Designing a minibinder for an archaeal TIGR04076 family protein

The surface this binder covers combines a helical patch, rich in aromatic, proline and methionine side chains, with the exposed edge of a strand. It belongs to a TIGR04076 family protein from Archaea, and the binder is a 91-residue miniprotein. Nothing here is measured: every structure and outcome is a prediction.

Target sequence: MYKLILEVTQVPKKCAAGYKIGDKIVIEDPKIMLNESTNVCLYALSSLMPYLTPLSRELMKDDWMSNVTELSCQDPSDAVRFRVTRVKSTP

Starting binder: GKSFEENVKENPRDFLLFMHYFLNLKGSSLEEKEKAAKAAKKLGVDLSFDEKTEIVTLEIDGKTYEGTVTEASNKMHNDYKELFSLFVRVN

Structure prediction before any mutation:
Amino acid sequence: MYKLILEVTQVPKKCAAGYKIGDKIVIEDPKIMLNESTNVCLYALSSLMPYLTPLSRELMKDDWMSNVTELSCQDPSDAVRFRVTRVKSTP
Amino acid sequence: GKSFEENVKENPRDFLLFMHYFLNLKGSSLEEKEKAAKAAKKLGVDLSFDEKTEIVTLEIDGKTYEGTVTEASNKMHNDYKELFSLFVRVN
């Protein structure tokens, strides 16, 4: 399993959730790690959800998802963007 | 028209809902599989999933994407890379 670190790299002109560049959301599926995360915008979460569990799994090199680097939380025009880092969990 | 790209751009939340159920099809309940097919249909996509073989079939823009969820998603992502980049980016 992989720990996911989502780091804010882009914010819209006005962000209702108050995100700032460098803010993080950390996921150890099925948990959002509150002690390692900023506030989680409900609308950001809905946009991220399709990818969180698949990205937490072991991915084959030829799976397009193994190359994911960034997720967007809203419509394409102007959105909060998160850099995705996958950290392999060890026993 | 009624291209997949046009449907997704007009209904980005329907795309996210479709991707949520599609990427998580393996091991999902019958109800969740029905939701996947309904979400796909809103985007003009015909989705079917064979529980015994675990093969998903997507009909999009007159083309068939068939395989495991990983294989089908690879093929779909490859054909729609620019569209996907509005929501998720790869290296």

At the start, the binder's second helix lies over target P50 and Y51, its fourth helix meets target W64, and its tail runs alongside target N67 to S72. Every substitution is in the binder, and each step is compared with the running best.

Q: Binder V88 packs against target Y51, W64, V68 and L71, while binder R89 makes backbone hydrogen bonds with target T69 and E70 and a salt bridge with E70. What follows from V to I at position 88 with R to P at position 89?

A: The pair is predicted to be very harmful, and no reliable pose emerges. Proline lacks the amide hydrogen used in strand pairing and cannot form the salt bridge, a plausible cause, though isoleucine may contribute.

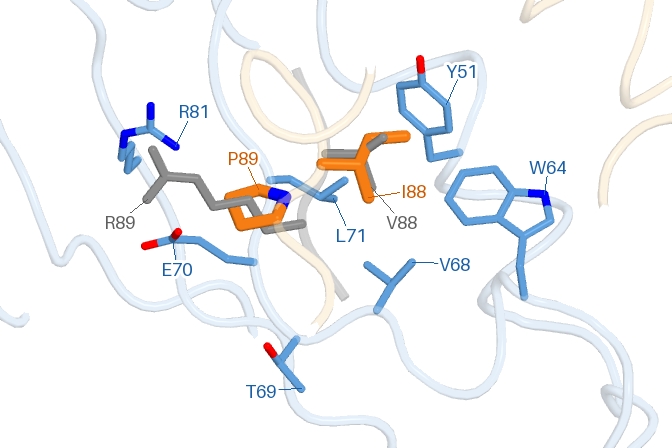
V to I at position 88 and R to P at position 89 near target Y51, W64 and E70, with old side chains gray, new ones orange and target residues blue. These views use one predicted model apiece and draw its polar contacts as dashes; a bond that most other predictions lack is treated as absent in the text.

Q: Binder L25 sits in a loop, without lasting target contact. How does L to Y at position 25 fare?

A: It comes out ahead in the prediction and becomes the running best. The tyrosine makes no steady contact either, so any benefit is presumably indirect.

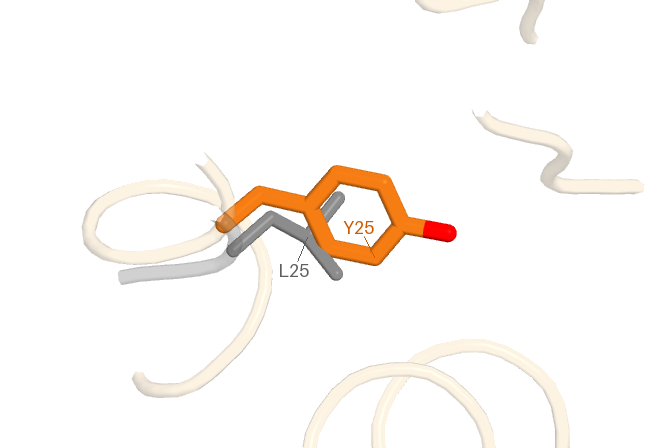
L to Y at position 25, with no target residue close enough to draw.

Q: Binder F87, ending the fourth helix, bonds backbone to backbone with target S72 and rests on target Q74. What about F to T at position 87?

A: This scores below the running best and is dropped. Threonine keeps both contacts, and binder L16 and L86 even add some, so the contacts leave the setback unexplained.

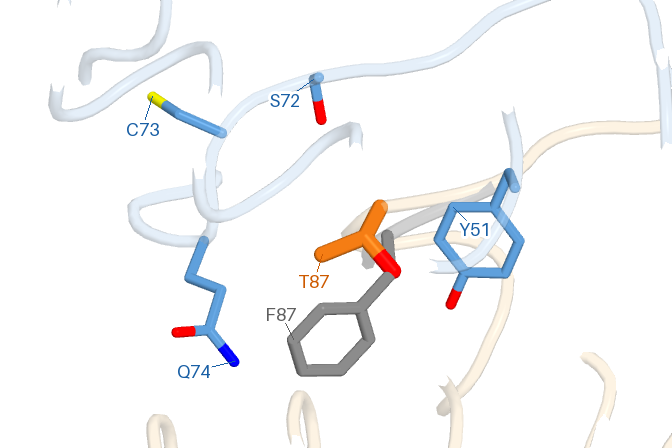
F to T at position 87 beside target Y51, S72, C73 and Q74.

Q: Binder L17 and K33, in the second and third helices, have no steady hold on the target. What comes of L to K at position 17 with K to R at position 33?

A: The pair is predicted to be helpful and is carried forward. Neither new residue engages the target, but binder N24 gains a hydrogen bond to the backbone of target P50. The helix may sit better, though neither substitution can be credited alone.

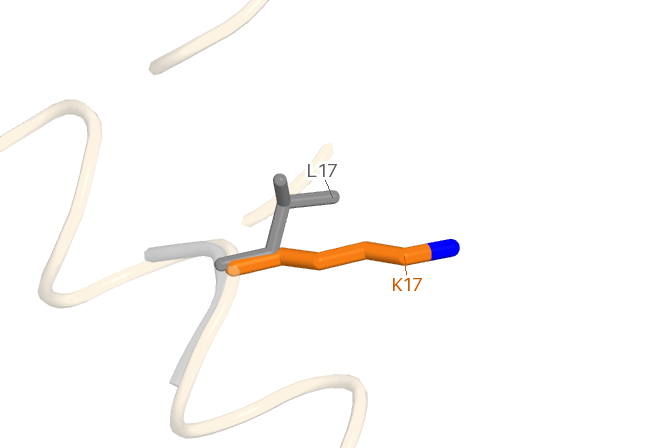
L to K at position 17, with no target residue within drawing range.

Q: Binder H20 lies on target P50, and binder V88 sits among four hydrophobic target residues. Suppose we make H to V at position 20 and V to M at position 88?

A: The design comes out far behind in the prediction. Valine still touches target P50, but methionine keeps only Y51 and W64, losing V68 and L71, and binder N24 loses its hydrogen bond. A long, flexible side chain may fit this hollow poorly, although position 20 could share responsibility.

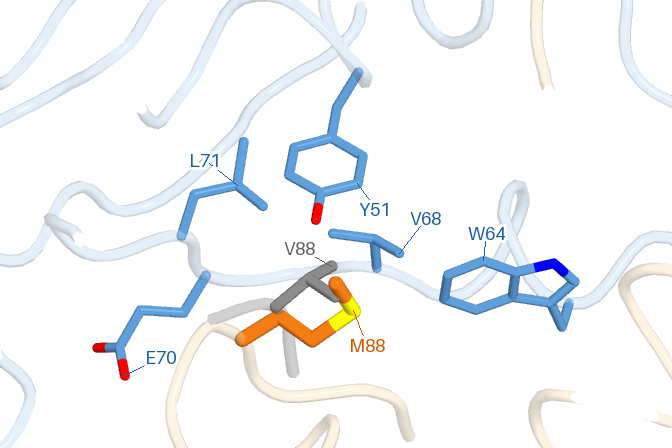
V to M at position 88 among target Y51, W64, V68 and L71.

Q: Binder S28, in a loop, and E54, in the second strand, lack steady target contacts. What do S to E at position 28 and E to K at position 54 do?

A: Together they score above the running best and are kept. Both stay off the interface, while binder H20 now also reaches target M49. The shifted charges might settle the binder's fold, but their separate effects are unknown.

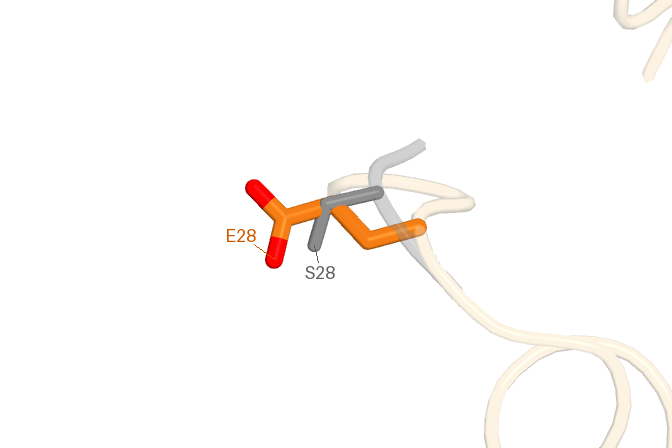
S to E at position 28, with no target residue near enough to show.

Q: Binder E5, in the first helix, makes no lasting target contact. Does E to K at position 5 matter?

A: It is predicted to be harmless, but brings no gain and is not kept. The lysine stays clear of the target. Binder N74 trades its bond to target D62 for packing on D63, and binder F87 picks up target C73.

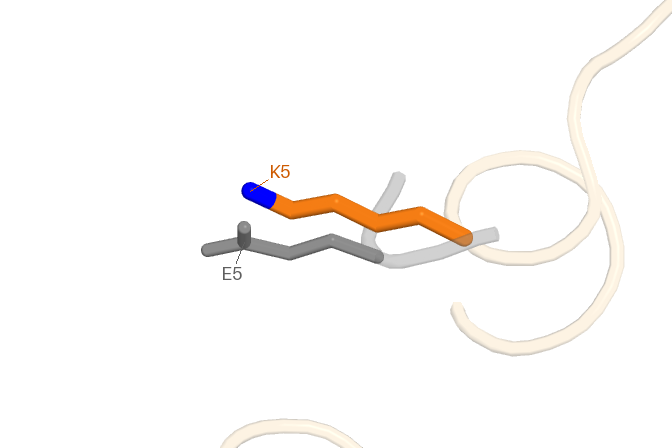
E to K at position 5, with no target residue nearby to draw.

Q: Binder L43 and E82, in the third and fourth helices, are also off the interface. How about L to V at position 43 with E to D at position 82?

A: The prediction is about level, and the running best stands. Both side chains shorten while keeping their character, and neither gains a contact.

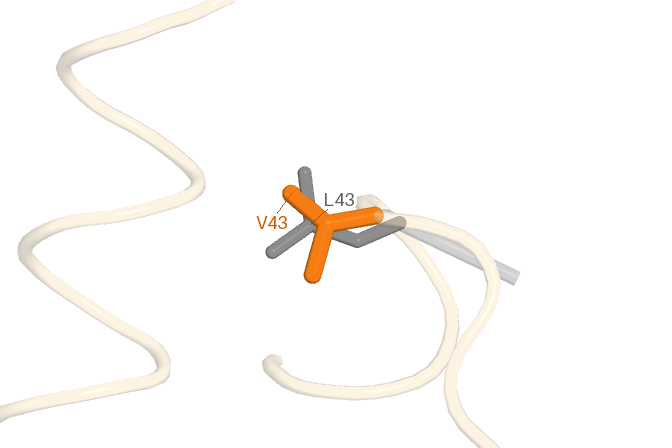
L to V at position 43, with no target residue in range.

Q: And L to V at position 43 alone, again replacing a leucine without target contacts?

A: This too is predicted to be harmless and is set aside. Valine stays off the target, and the helix apparently tolerates either residue.

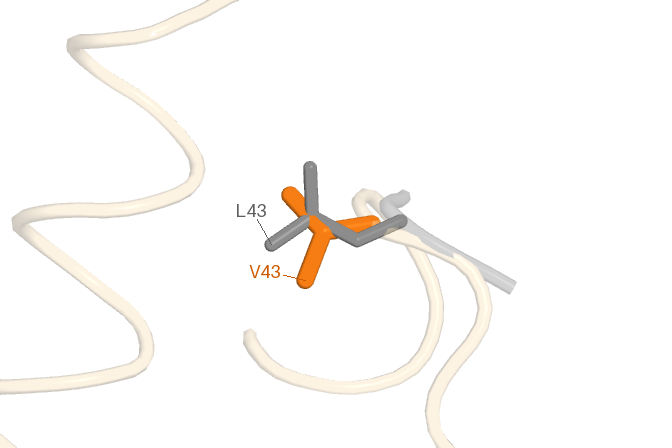
L to V at position 43, drawn without target residues because none is close.

Q: In the binder's fourth helix, N74 hydrogen-bonds to the backbone of target D62 and W64, and H77 packs on W64. What happens with N to D at position 74 and H to Q at position 77?

A: The result scores far below the running best. Both new residues touch target W64, but position 74 loses its hydrogen bonds and binder F84 slips off W64. Aspartate cannot donate hydrogen bonds as asparagine does, and target D62 and D63 may repel it. The glutamine may also cost something.

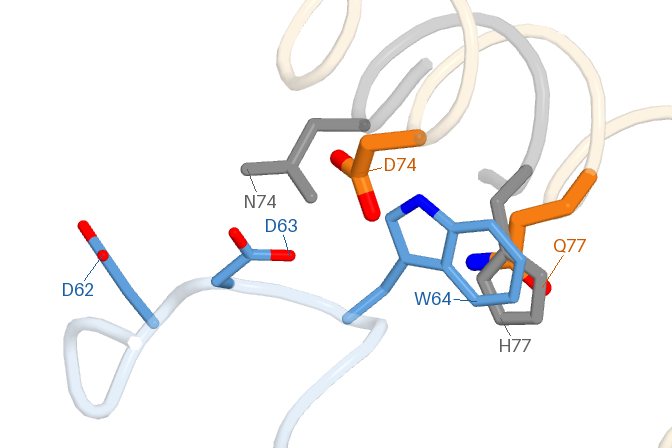
N to D at position 74 and H to Q at position 77 beside target D62, D63 and W64.

Q: Returning to binder E5 and E82, both without steady contacts, what if E to K at position 5 joins E to D at position 82?

A: The combination is predicted to make little difference and is not adopted. Neither residue reaches the target. Binder N74 again gives up its bond to target D62, suggesting that this particular bond is dispensable.

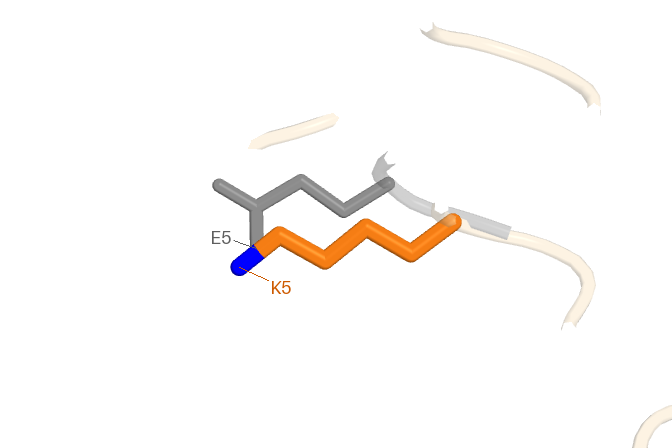
E to K at position 5, with no target residue close enough to appear.

Q: Binder N24 bonds to the backbone of target P50 and packs on P54, while binder N74 bonds to target D62 and W64. What of N to H at position 24 with N to D at position 74?

A: These come out well behind in the prediction, by a large margin. Histidine loses both contacts and leans on target T53 instead. Aspartate keeps a bond to target W64 but not D62. Its charge is again a suspect, as is the bulkier ring at position 24.

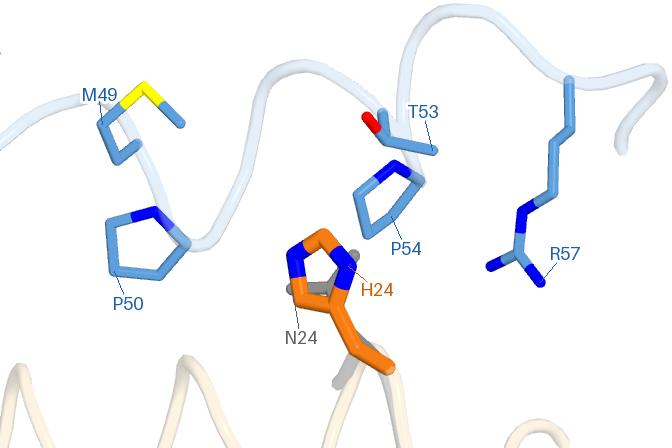
N to H at position 24 near target M49, P50, T53, P54 and R57.

Q: Binder N24 holds target P50 and P54, and binder F87 pairs with the backbone of target S72. How do N to G at position 24 and F to L at position 87 fare?

A: They are predicted to be severely harmful, leaving no dependable placement. Glycine removes the bonding side chain and can loosen a helix, while leucine removes an aromatic ring. Either could be responsible.

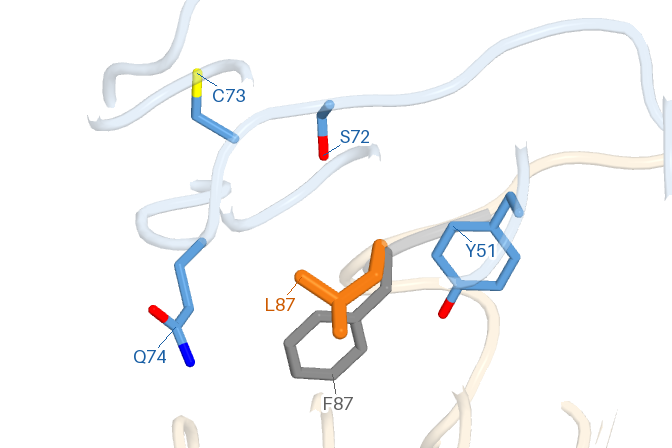
F to L at position 87 next to target Y51, S72, C73 and Q74.

Q: In the binder's second helix, R13 has no steady partner and H20 covers target M49 and P50. What results from R to Y at position 13 with H to Q at position 20?

A: The pair scores about even with the running best, which stays. Tyrosine adds a hydrogen bond to the backbone of target Q74, and glutamine preserves both of histidine's contacts. Position 20 seems not to require a ring, and an extra bond need not bring a net gain.

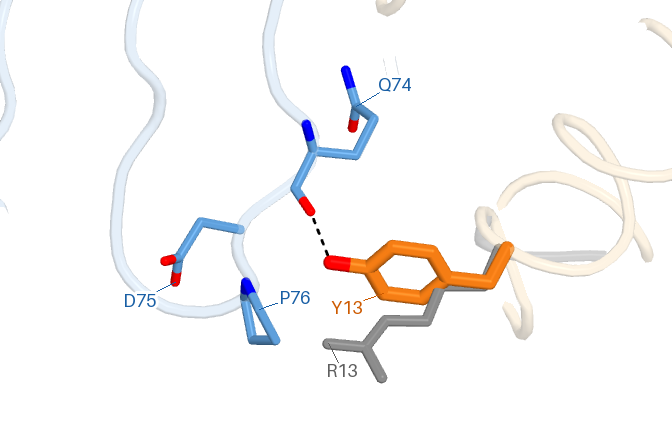
R to Y at position 13 near target Q74, D75 and P76.

Q: With binder R13 unpartnered and binder N74 bonded to target D62 and W64, what follows from R to K at position 13 and N to H at position 74?

A: The prediction puts this design far behind. Lysine makes no steady contact, histidine merely packs on target W64, and binder F84 loses W64. Charge repulsion cannot explain this replacement, so asparagine's size and bonding geometry probably matter, though position 74 is never changed alone.

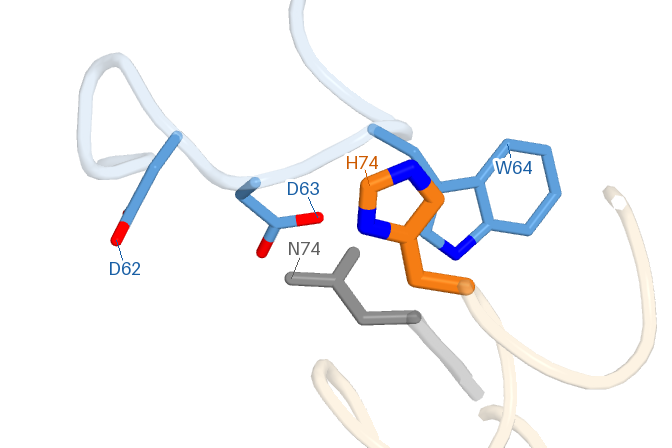
N to H at position 74 beside target D62, D63 and W64.

Q: Binder L23 packs against target Y51 and M65, and binder F87 bonds with target S72. What about L to F at position 23 with F to L at position 87?

A: This scores far below the running best, with no trustworthy pose. Phenylalanine may crowd position 23. Leucine at position 87 also appears in an earlier design that loses its pose, so it is suspect too.

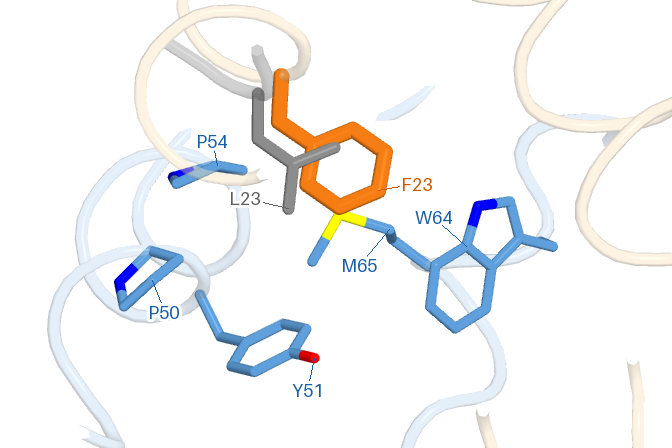
L to F at position 23 among target P50, Y51, P54, W64 and M65.

The overall best carries L to Y at position 25, L to K at position 17, K to R at position 33, S to E at position 28 and E to K at position 54. None makes steady target contact, yet the design comes out far ahead of the start in the prediction, with a confidently modelled interface.

Final binder: GKSFEENVKENPRDFLKFMHYFLNYKGESLEEREKAAKAAKKLGVDLSFDEKTKIVTLEIDGKTYEGTVTEASNKMHNDYKELFSLFVRVN

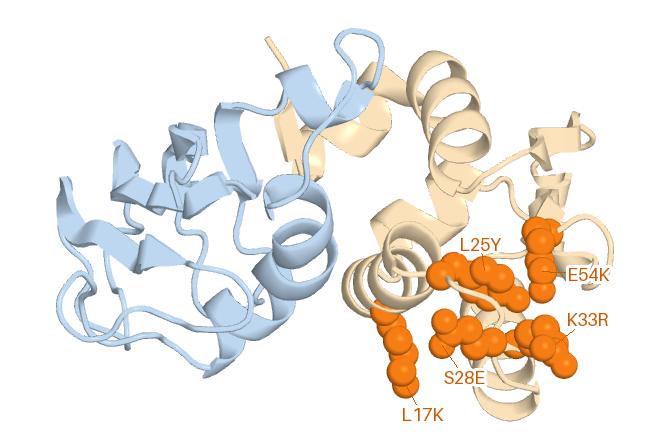
The final complex, with the target pale blue, the binder pale orange and side chains that differ from the start as orange spheres.

The predictions favor a binder that surrounds target W64 and pairs with the neighboring strand. That means compact, hydrophobic V88 against target Y51, W64, V68 and L71, an intact backbone from binder F87 to N91, and binder R89 facing target E70. Binder S73, H77, F84 and V90 complete the cover of W64. On the helical patch, they favor leucine at binder position 23 and histidine, or perhaps glutamine, at 20, with asparagines at 24 and 74 to bond to the target's backbone.

They disfavor replacing binder F87 with threonine and, on evidence from paired substitutions, proline in the pairing strand, larger residues at 23 or 88, leucine at 87 and the loss of either asparagine. The predicted gains come from keeping this interface and adjusting the binder around it.